Designing an antibody Fv against Actin-binding Rho-activating protein

The chemical problem at this site is that oily and charged side chains lie close together. A binder has to cover isoleucine and valine without stranding the neighbouring glutamates, since a polar group that loses its water needs a new partner. Our target is Actin-binding Rho-activating protein, or possibly one domain of it. Every structure and change in binding you will meet is a prediction, and none has been measured.

The target sequence: MNAHSHVEKEVEELCLIIRSTGQKGEDGHVSVTFGQLFETYVTISNKVVGILLRARKHGLVRFEGEMLWQGKDDDVVITLLE

The starting Fv: VH: QVQLVQSGAEVKKPGSSVKVSCKASGGTIKRYIISWVRQAPGQGLEWMGWIVPLRGETNYAQKFQGRVIITADESSNTAYMELNSLKSEDTAVYYCAKELLKKITPDIPLRVGGLDIWGQGTMVTVSS VL: DIVLTQTPLSLPVSLGDQASISCRSSQSLLSSGGNNYLHWYLQKPGQSPKLLIYKVSNRFSGVPDRFSGSGSGTDFTLKISRVEAEDLGVYFCSQDTIFRPYTFGAGTKLELK

Predicted starting complex, target first:
């Protein structure tokens, strides 16, 4: 399996960050709000929305909406699916 | 141990510019958030702006927009603040400071908030 | 910009007294992630400010446990349970909402009676 791309690393890091900073819900999954995650990424990457969209495509996170906009979507919940 | 060491005091004439340096040791500024804060004699603290050197991204206080330029040079591990069109009311001590970070791995610095390490300050006096 | 209002501006004390300093924000500091990015600094004469408390109530490394912070939203308090000589100076609250301008309170001078 050739999973050494920069893109794959960013998705793996996203999952680690959500796991490390989020809260465990009643369903056993860890979640963060988009606003919290966006603030966390200031020292990590300005591509967090793109990373989130790729992580969702891989079935690793769940969130509502076709896109995420800073401010407007700050309350959208990002749920880690592991 | 991280330290921020600033350039020395400067005396400037109105209308001129000043560029203050802030060199880091014991850490690498690339992933820091570096703020510049000034303090006029006998006055409180006034935030001027920050830079994230990794991204070259800056955020400036509206009061200084158009007069301040904050930059960073990764190779010298140094941040800079340049203030143009100086006036007598710009007489102040200028500080650089970094935000508190928490590393969950060597490569992932999480922002905590608060300015944990401050430079010693640089006195800039603007007089005719 | 978010305005931080500190009270009192001058706080005369005797050594061993409890001291309490208020910081009120013009807008809620509670982020969407549940954090209040409100911090406290001490500046002694001729020195750079030093971080005491970050995110309302967390003591920075090396800060004695006689310092405590509390509050949420718009109203925040710094308390010193027993003032020592080394605690004298000017205390500032600050907020650093990352994508908005950072601001400081005007300061509270803790001084001997």
């Amino acid at each position: 399996m050739n999973a050494h791309s920069h893109v794959e690393k960013e998705v793996e890091e996203l999952c680690l960050i959500i796991r490390s900073t989020g809260q465990k819900g009643e369903d056993g999954h860890v979640s963060v709000t988009f606003g919290q995650l966006f603030e966390t990424y200031v020292t990590i990457s300005n591509k967090v929305v793109g990373i989130l969209l790729r992580a969702r495509k891989h079935g690793l996170v769940r969130f509502e909406g076709e896109m995420l906009w800073q401010g407007k979507d700050d309350d959208v919940v990002i749920t880690l699916l592991e | 141990q991280v330290q921020l060491v600033q350039s020395g005091a400067e005396v400037k004439k109105p209308g001129s510019s000043v560029k203050v340096s802030c060199k880091a040791s014991g850490g690498t500024i690339k992933r820091y958030i570096i703020s510049w804060v000034r303090q006029a004699p006998g006055q409180g603290l006034e935030w001027m702006g920050w830079i994230v050197p990794l991204r070259g991204e800056t955020n400036y206080a509206q009061k200084f927009q158009g007069r301040v330029i904050i930059t960073a040079d990764e190779s010298s591990n140094t941040a800079y603040m340049e203030l143009n069109s100086l006036k007598s009311e710009d007489t102040a001590v200028y500080y650089c400071a970094k935000e508190l970070l928490k590393k969950i791995t060597p490569d992932i610095p999480l922002r905590v908030g608060g300015l944990d390490i401050w430079g010693q300050g640089t006195m800039v006096t603007v007089s005719s | 910009d978010i305005v931080l209002t500190q009270t009192p501006l001058s706080l005369p004390v005797s050594l061993g007294d409890q001291a309490s300093i208020s910081c009120r924000s013009s807008q809620s500091l509670l982020s969407s992630g549940g954090n209040n990015y409100l911090h406290w600094y001490l500046q002694k004469p001729g020195q750079s400010p030093k971080l005491l408390i970050y995110k309302v109530s967390n003591r920075f490394s090396g800060v004695p446990d006689r310092f405590s912070g509390s509050g949420s939203g718009t109203d925040f308090t710094l308390k010193i349970s027993r003032v020592e000589a080394e605690d004298l100076g000017v205390y500032f609250c600050s907020q650093d909402t990352i994508f908005r301008p950072y601001t400081f309170g005007a300061g509270t001078k803790l001084e001997l009676k």

Numbering runs sequentially along each chain, without an antibody scheme. Binder residues are marked heavy-chain or light-chain, and all others belong to the target. Each design modifies the running best, initially the starting Fv, and is compared with it.

Design 1. We begin with heavy-chain R111G in CDR-H3 and light-chain S31W and Y37N in CDR-L1. The arginine rests against the target's Val42, while the serine and tyrosine graze Glu39. Predicted affinity falls sharply, and we keep the starting Fv. No reliable complex emerges. Losing two large side chains while adding an indole may spoil the fit, but we cannot separate these effects.

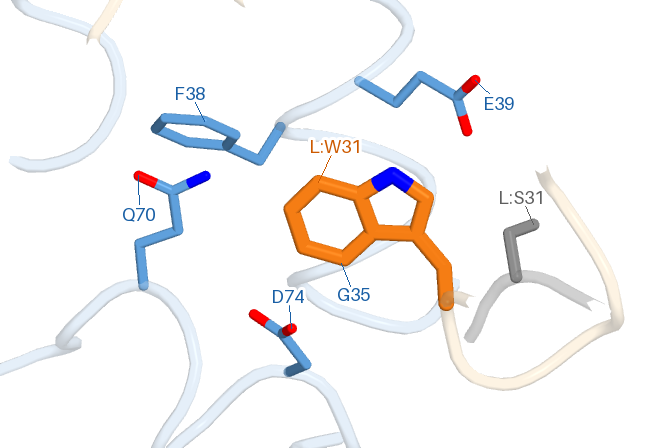
Light-chain S31W near the target's Phe38, Glu39 and Asp74, with the old side chain gray, the new one orange and target residues blue. The close-ups each come from a single predicted structure, whose polar contacts are dashed; the text counts only contacts that most of the models share.

Design 2. Next come light-chain S31H and S32Q, where the first serine brushes Glu39 and the second lies against Asp74. Modelled binding improves, making this the running best. The histidine meets Glu39 and hydrogen-bonds to it. The glutamine reaches Gly35 and Gln36, bonding to Thr33 and the Gln36 backbone. Longer polar side chains plausibly find partners that serine cannot reach in this pose.

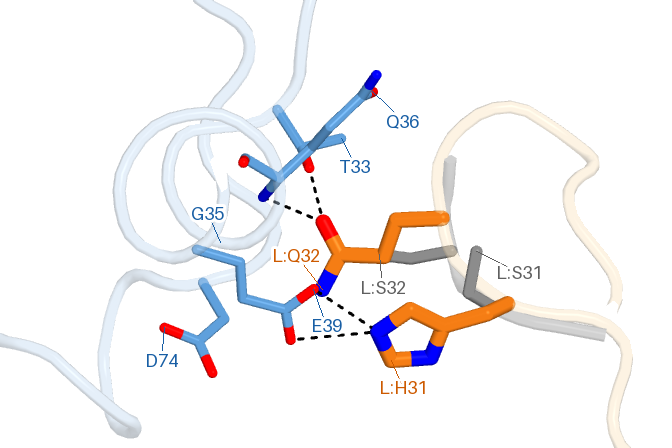
Light-chain S31H and S32Q with the target's Thr33, Gln36, Glu39 and Asp74, the old binder laid onto the new pose.

Design 3. Now take heavy-chain R55A in CDR-H2, with light-chain Q32S and, in CDR-L3, I98W. The arginine contacts Val42 and Asn46, the glutamine bonds to Thr33 and Gln36, and the isoleucine touches Glu39 and Val42. This variant is expected to bind far less tightly, so we set it aside. The alanine only skims the target, the serine keeps just the Thr33 bond, and the tryptophan meets Val42. Light-chain Phe99 loses Glu39 and Val42, and such losses may outweigh new heavy-chain contacts with Tyr41, Thr43 and Ser45.

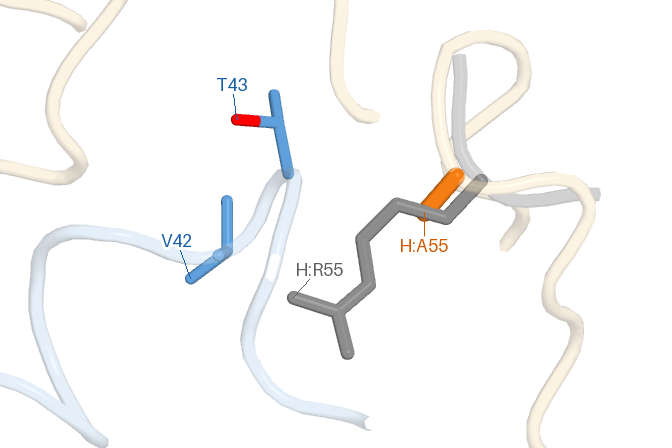
Heavy-chain R55A beside the target's Val42 and Thr43, the old binder laid onto the new pose.

Design 4. Here heavy-chain R55A comes with heavy-chain I108V and light-chain H31S. The arginine again starts against Val42 and Asn46, the CDR-H3 isoleucine against Glu13, Ile17 and Ile44, and the histidine bonded to Glu39. Computed affinity rises, and all three changes carry forward. The alanine touches Ile44 and makes a backbone-to-backbone hydrogen bond with Thr43. The valine fits among Ile17, Tyr41 and Ile44, and the serine retains the Glu39 bond. Smaller side chains may let the heavy chain settle closer, although light-chain Gln32 gives up its bonds. Notice how R55A fares differently in different company.

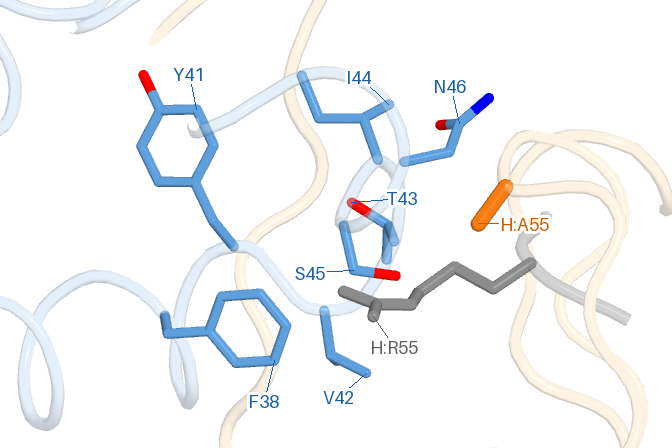
Heavy-chain R55A along the target's stretch from Tyr41 to Asn46.

Design 5. Consider heavy-chain D107H with light-chain Q32H and G33S. The aspartate forms a salt bridge with Lys9 but sits near the like-charged Glu13. The glutamine grazes Asp74, and the glycine grazes Gln36. Predicted binding worsens, and design 4 stands. The heavy-chain histidine bonds to Glu13, the light-chain histidine bonds to Asp75, and the serine touches Gln36. These gains may not repay the lost salt bridge, or the lost contacts of heavy-chain Val108 with Ile17 and light-chain Tyr37 with Glu39.

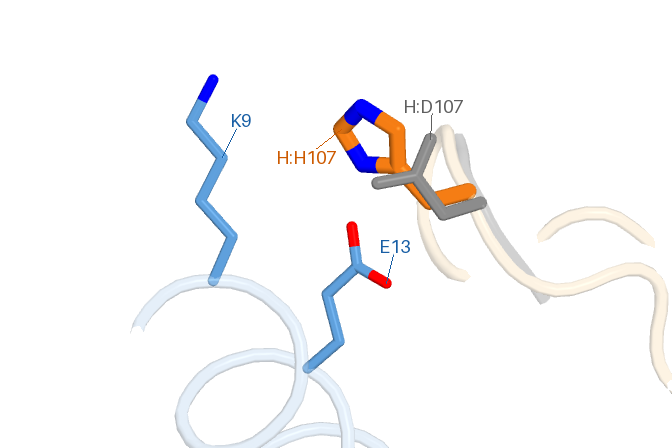
Heavy-chain D107H with the target's Lys9 and Glu13.

Design 6. We try heavy-chain I33L and A55I with light-chain F99Y. The isoleucine, in CDR-H1, covers Val42 and Thr43, the alanine bonds to the Thr43 backbone and touches Ile44, and the phenylalanine meets Phe38 and Val42. The prediction is much weaker binding, so nothing carries forward. The leucine hardly reaches Val42, and the tyrosine keeps only Phe38. The new isoleucine contacts Asn46 without the backbone bond, perhaps because its branched side chain holds the loop away.

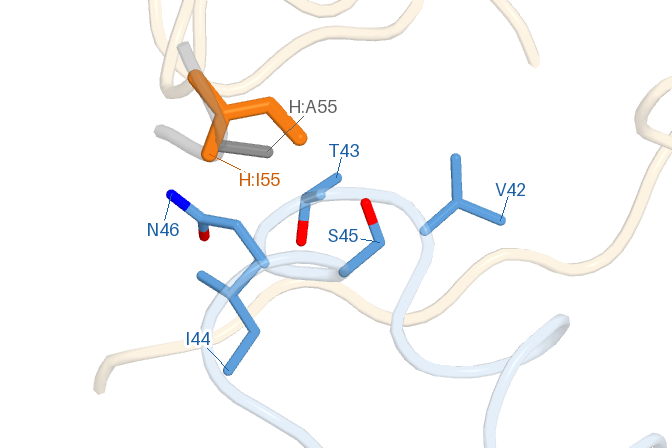
Heavy-chain A55I beside the target's Thr43, Ile44 and Asn46.

Design 7. The changes are heavy-chain I104W, V108I and P109G, all in CDR-H3. The isoleucine lies against Leu16 and Ile17, the valine against Ile17, Tyr41 and Ile44, and the proline against Thr43, bonding through its backbone. Modelled affinity drops steeply, and we stay with design 4. No dependable pose appears. Tryptophan may crowd the target's helix, and glycine may loosen a loop that proline restrains.

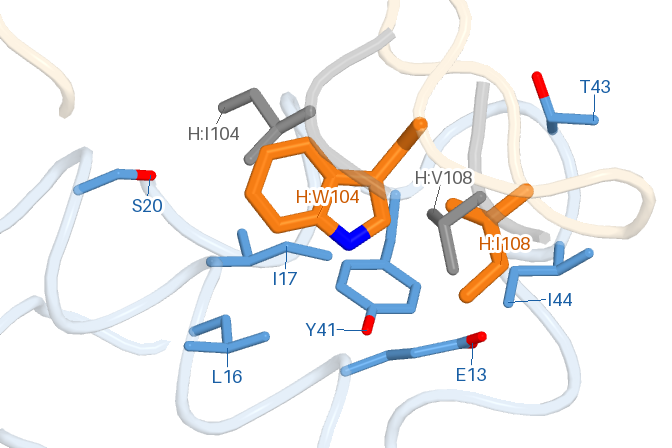
Heavy-chain I104W and V108I near the target's Leu16, Ile17, Tyr41 and Ile44.

Design 8. Now we combine heavy-chain L54Y and I104V with light-chain I98V. The leucine touches Ile44, the heavy-chain isoleucine Leu16 and Ile17, and the light-chain isoleucine Glu39 and Val42. Computed binding worsens greatly, and the changes are dropped. Each replacement keeps those partners, and the heavy-chain valine adds Ser20. However, heavy-chain Ala55 loses its Thr43 bond and heavy-chain Leu110 loses Tyr41, so the cost may fall on neighbouring residues.

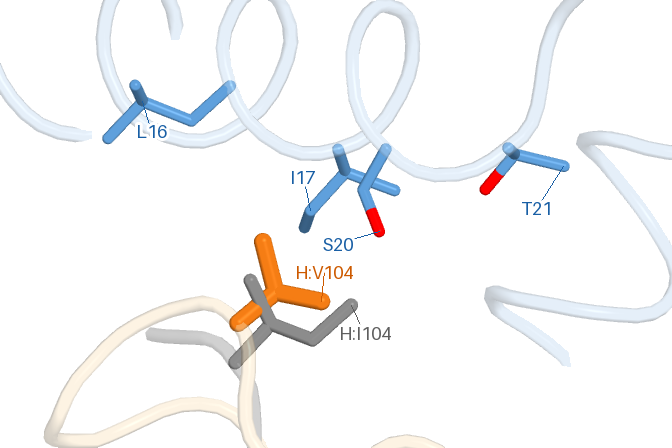
Heavy-chain I104V with the target's Leu16, Ile17, Ser20 and Thr21.

Design 9. Take heavy-chain L54D and L101Y with light-chain F99E. The leucines respectively contact Ile44 and brush Thr43, while the phenylalanine lies against Phe38 and Val42. This variant is predicted to bind far less tightly, leaving design 4 in place. Its position on the target is uncertain. A likely difficulty is that two carboxylates replace side chains facing nonpolar surface, where shedding water is costly.

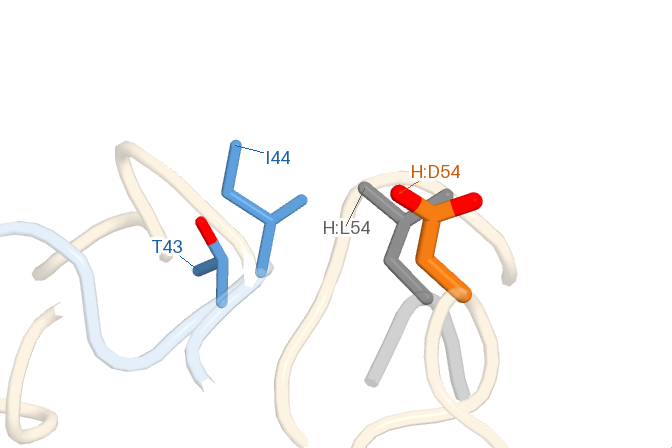
Heavy-chain L54D near the target's Thr43 and Ile44, the variant laid onto the earlier pose.

Design 10. We turn to heavy-chain P106A, P109N and L110W. The first proline grazes Glu13, the second touches and bonds to Thr43, and the leucine covers Ile17 and Tyr41. Expected affinity is much lower, so we keep none of them. There is no trustworthy complex to inspect. Removing both prolines could relax CDR-H3, and the indole may be too large for the leucine's place.

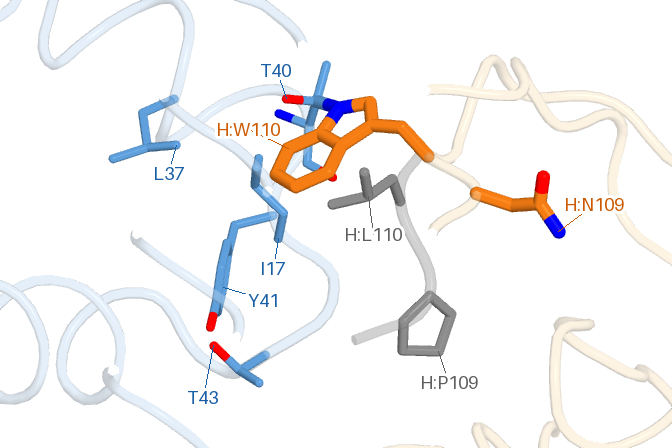
Heavy-chain P109N and L110W near the target's Ile17, Tyr41 and Thr43.

Design 11. Next are heavy-chain L101F, I104V and T105P. The leucine brushes Thr43, the isoleucine meets Leu16 and Ile17, and the threonine spans Glu13, Leu16 and Ile17. Predicted binding weakens greatly, and design 4 remains. The phenylalanine finds no lasting partner, the valine keeps only Ile17, and the proline skims Leu16 and Ile17. Heavy-chain Asp107 also loses its salt bridge, suggesting that the loop sits less snugly along the helix.

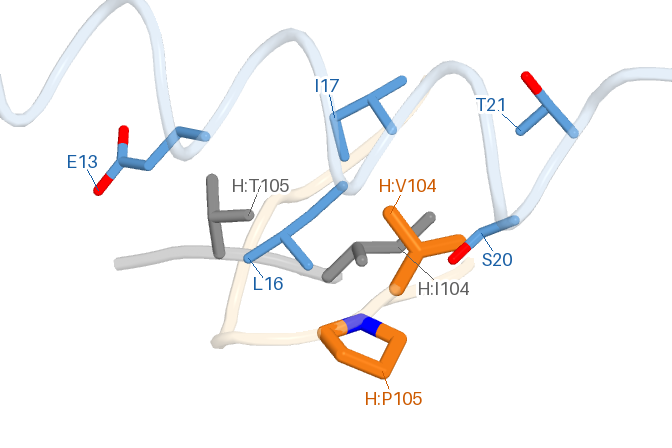
Heavy-chain I104V and T105P with the target's Glu13, Leu16 and Ile17.

Design 12. Here we have light-chain Q32S, T97N and I98W. The glutamine grazes Asp74, the threonine has no persistent target contact, and the isoleucine touches Glu39 and Val42. This variant is modelled to bind far more tightly and becomes the running best. The serine hydrogen-bonds to Asp74, the tryptophan rests against Val42, and the asparagine has no lasting partner. The new bond and broad ring may help, but the contacts hardly explain so large a gain. Q32S and I98W also appear in design 3, so their surroundings seem to matter.

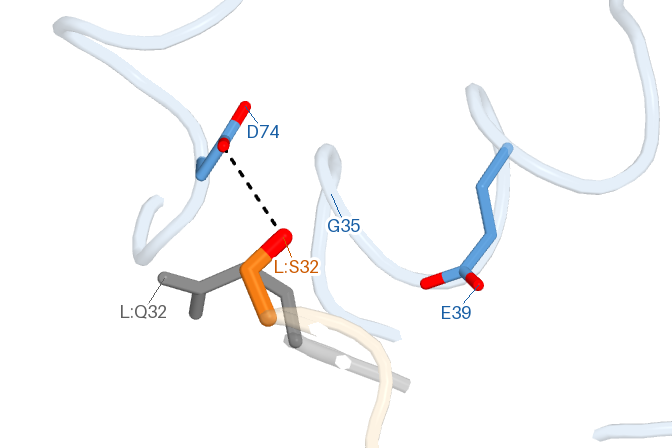
Light-chain Q32S with the target's Gly35, Glu39 and Asp74.

Design 13. We try heavy-chain R111S with light-chain N35A and W98M. The arginine bonds backbone to backbone with Thr40 and lies across Thr40 and Val42. The asparagine brushes Glu39, and the tryptophan contacts Val42. Computed affinity falls a long way, and design 12 stands. No convincing pose is found. Shrinking both large side chains may leave Val42 poorly covered.

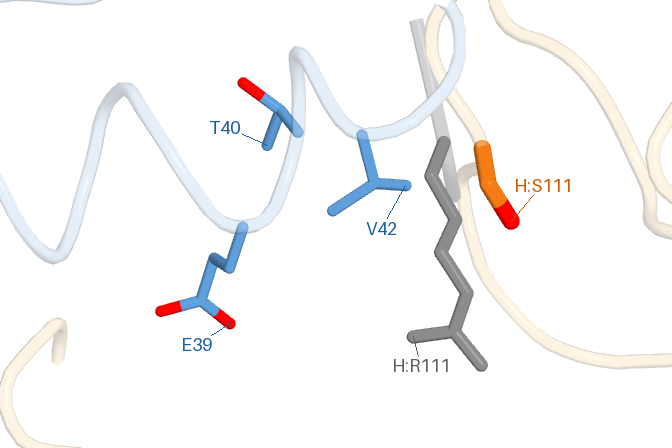
Heavy-chain R111S near the target's Glu39, Thr40 and Val42, the variant laid onto the earlier pose.

Design 14. Consider heavy-chain L54R and I104V with light-chain G34A. The leucine touches Ile44, the isoleucine now meets Ile17 and Ser20, and the glycine has no regular contact. Modelled binding is much poorer, so we discard the set. The arginine only grazes Thr43 and Ile44, the valine adds Leu16, and the alanine stays uninvolved. Heavy-chain Val52 and Ala55 lose their hold on Thr43, and heavy-chain Glu57 its bond to Ser45. As in design 8, a disturbed CDR-H2 is a plausible cause.

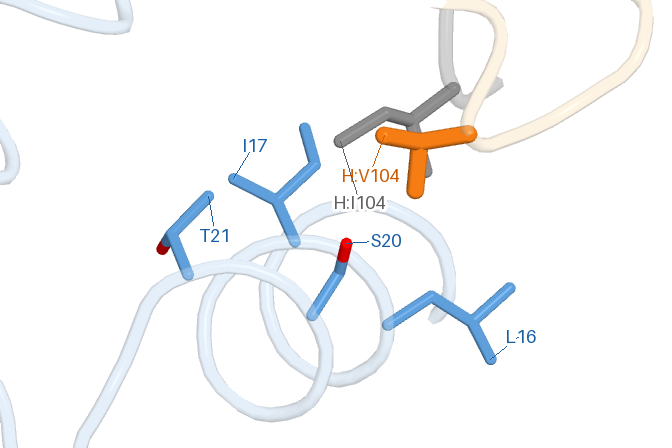
Heavy-chain I104V beside the target's Leu16, Ile17 and Ser20.

Design 15. Now come heavy-chain L110N and R111F with light-chain S31N. The leucine contacts Ile17, Thr40 and Tyr41, the arginine Thr40 and Val42, and the serine bonds to Glu39. We get a prediction of far weaker binding and retain design 12. The complex cannot be placed with confidence. An amide probably substitutes poorly for leucine against this largely nonpolar patch, though the other changes may contribute.

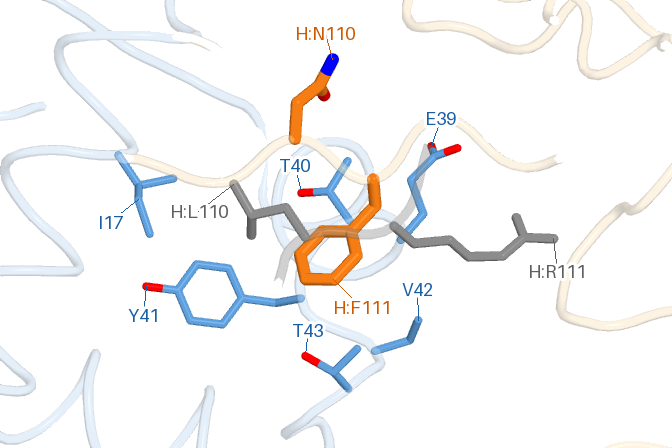
Heavy-chain L110N and R111F near the target's Ile17, Thr40, Tyr41 and Val42, the variant laid onto the earlier pose.

Design 16. We pair heavy-chain A55G with heavy-chain D107K. The alanine bonds to the Thr43 backbone, while the aspartate pairs with Lys9 and bonds through its backbone to Glu13. Predicted affinity declines sharply, and neither change is kept. No reliable pose results. Although lysine could complement Glu13, it may instead be repelled by Lys9, and glycine could make CDR-H2 too flexible.

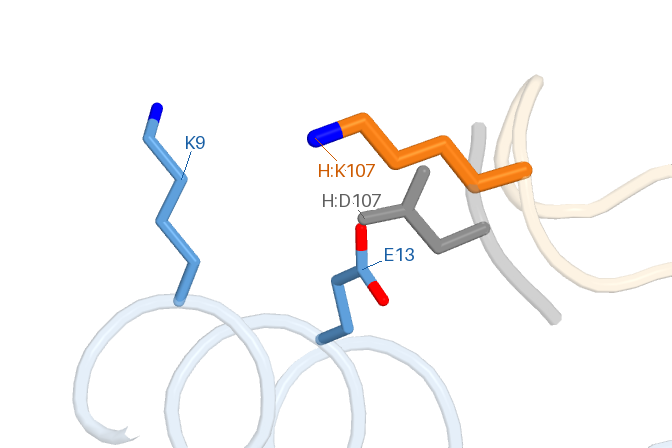
Heavy-chain D107K near the target's Lys9 and Glu13.

Design 17. Take heavy-chain A55R and V108I with light-chain W98I, each restoring a starting residue. The alanine bonds to Thr43, the valine touches Ile17, Tyr41 and Ile44, and the tryptophan meets Val42. Computed binding worsens markedly, and design 12 stays. The arginine bonds to the Val42 and Ile44 backbones, the heavy-chain isoleucine trades Tyr41 for Glu13, and the light-chain isoleucine contacts Val42 and Thr43. Heavy-chain Leu54, Glu57 and Thr105 all lose contacts, perhaps because added bulk shifts the fit. Only light-chain T97N separates this variant from the start, so that change alone seems insufficient.

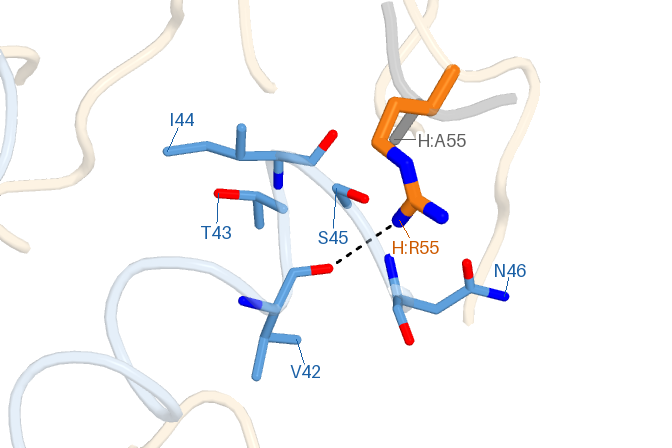
Heavy-chain A55R along the target's Val42 to Asn46, the old binder laid onto the new pose.

Design 18. We combine heavy-chain L110S with light-chain S31N. The leucine covers Ile17, Thr40 and Tyr41, and the serine bonds to Glu39. This variant is expected to bind far less tightly, and we leave it behind. It yields no credible pose. Serine probably cannot fill the leucine's space, but S31N is also present in design 15, so we cannot blame the leucine's loss alone.

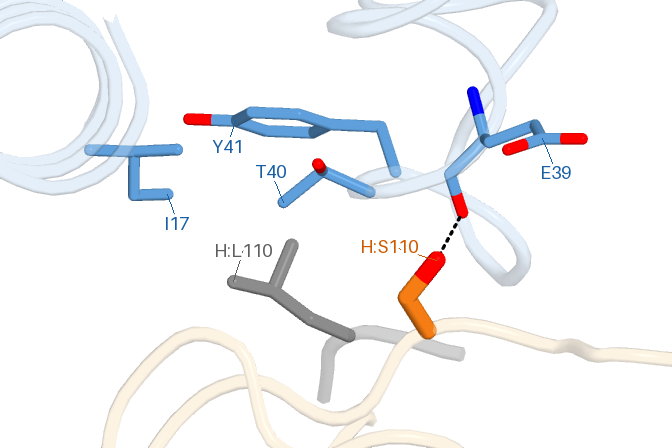
Heavy-chain L110S near the target's Ile17, Thr40 and Tyr41.

The overall best is design 12, with a confidently modelled interface and far stronger predicted binding than the start. It differs from the starting Fv by heavy-chain R55A and I108V and light-chain T97N and I98W.

Its sequence: VH: QVQLVQSGAEVKKPGSSVKVSCKASGGTIKRYIISWVRQAPGQGLEWMGWIVPLAGETNYAQKFQGRVIITADESSNTAYMELNSLKSEDTAVYYCAKELLKKITPDVPLRVGGLDIWGQGTMVTVSS VL: DIVLTQTPLSLPVSLGDQASISCRSSQSLLSSGGNNYLHWYLQKPGQSPKLLIYKVSNRFSGVPDRFSGSGSGTDFTLKISRVEAEDLGVYFCSQDNWFRPYTFGAGTKLELK

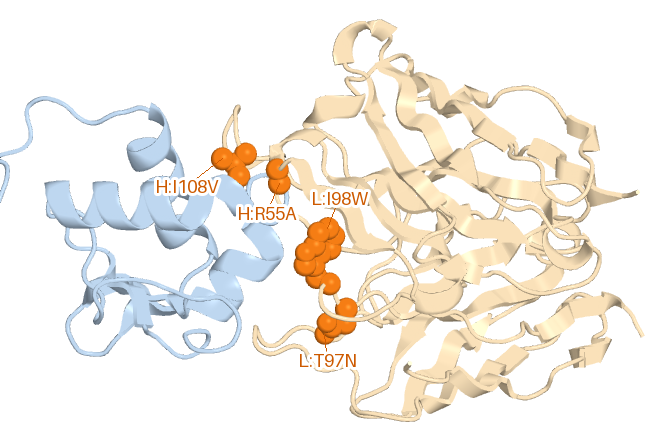
The whole final complex, with the target pale blue, the binder pale orange and side chains that differ from the start as orange spheres.

So what does this target want? No change is tested alone, so the predictions speak for combinations. They favor a CDR-H3 with compact nonpolar side chains over Ile17, Tyr41 and Ile44, supplied by heavy-chain Ile104, Val108 and Leu110. Heavy-chain Thr105 lies along the helix, and heavy-chain Asp107 offers a negative charge to Lys9. From Thr40 to Ser45, they favor a close approach with backbone hydrogen bonds from heavy-chain Ala55, Pro109 and Arg111, supported by heavy-chain Ile33 and Val52 at Thr43, Leu54 at Ile44 and Glu57 at Ser45.

On the light chain, the predictions favor aromatic rings and hydroxyl groups. Light-chain Trp98 covers Val42, and light-chain Phe99 meets Phe38 and Gln70. Light-chain Ser31 and Tyr37 bond to Glu39, and light-chain Ser32 to Asp74.

They disfavor sets of changes that put charges against the nonpolar patches, remove the Lys9 salt bridge, enlarge heavy-chain Ala55 or replace the CDR-H3 prolines. Every design that replaces heavy-chain Leu54, Ile104, Leu110 or Arg111 is predicted to bind far more weakly, so those are residues to preserve.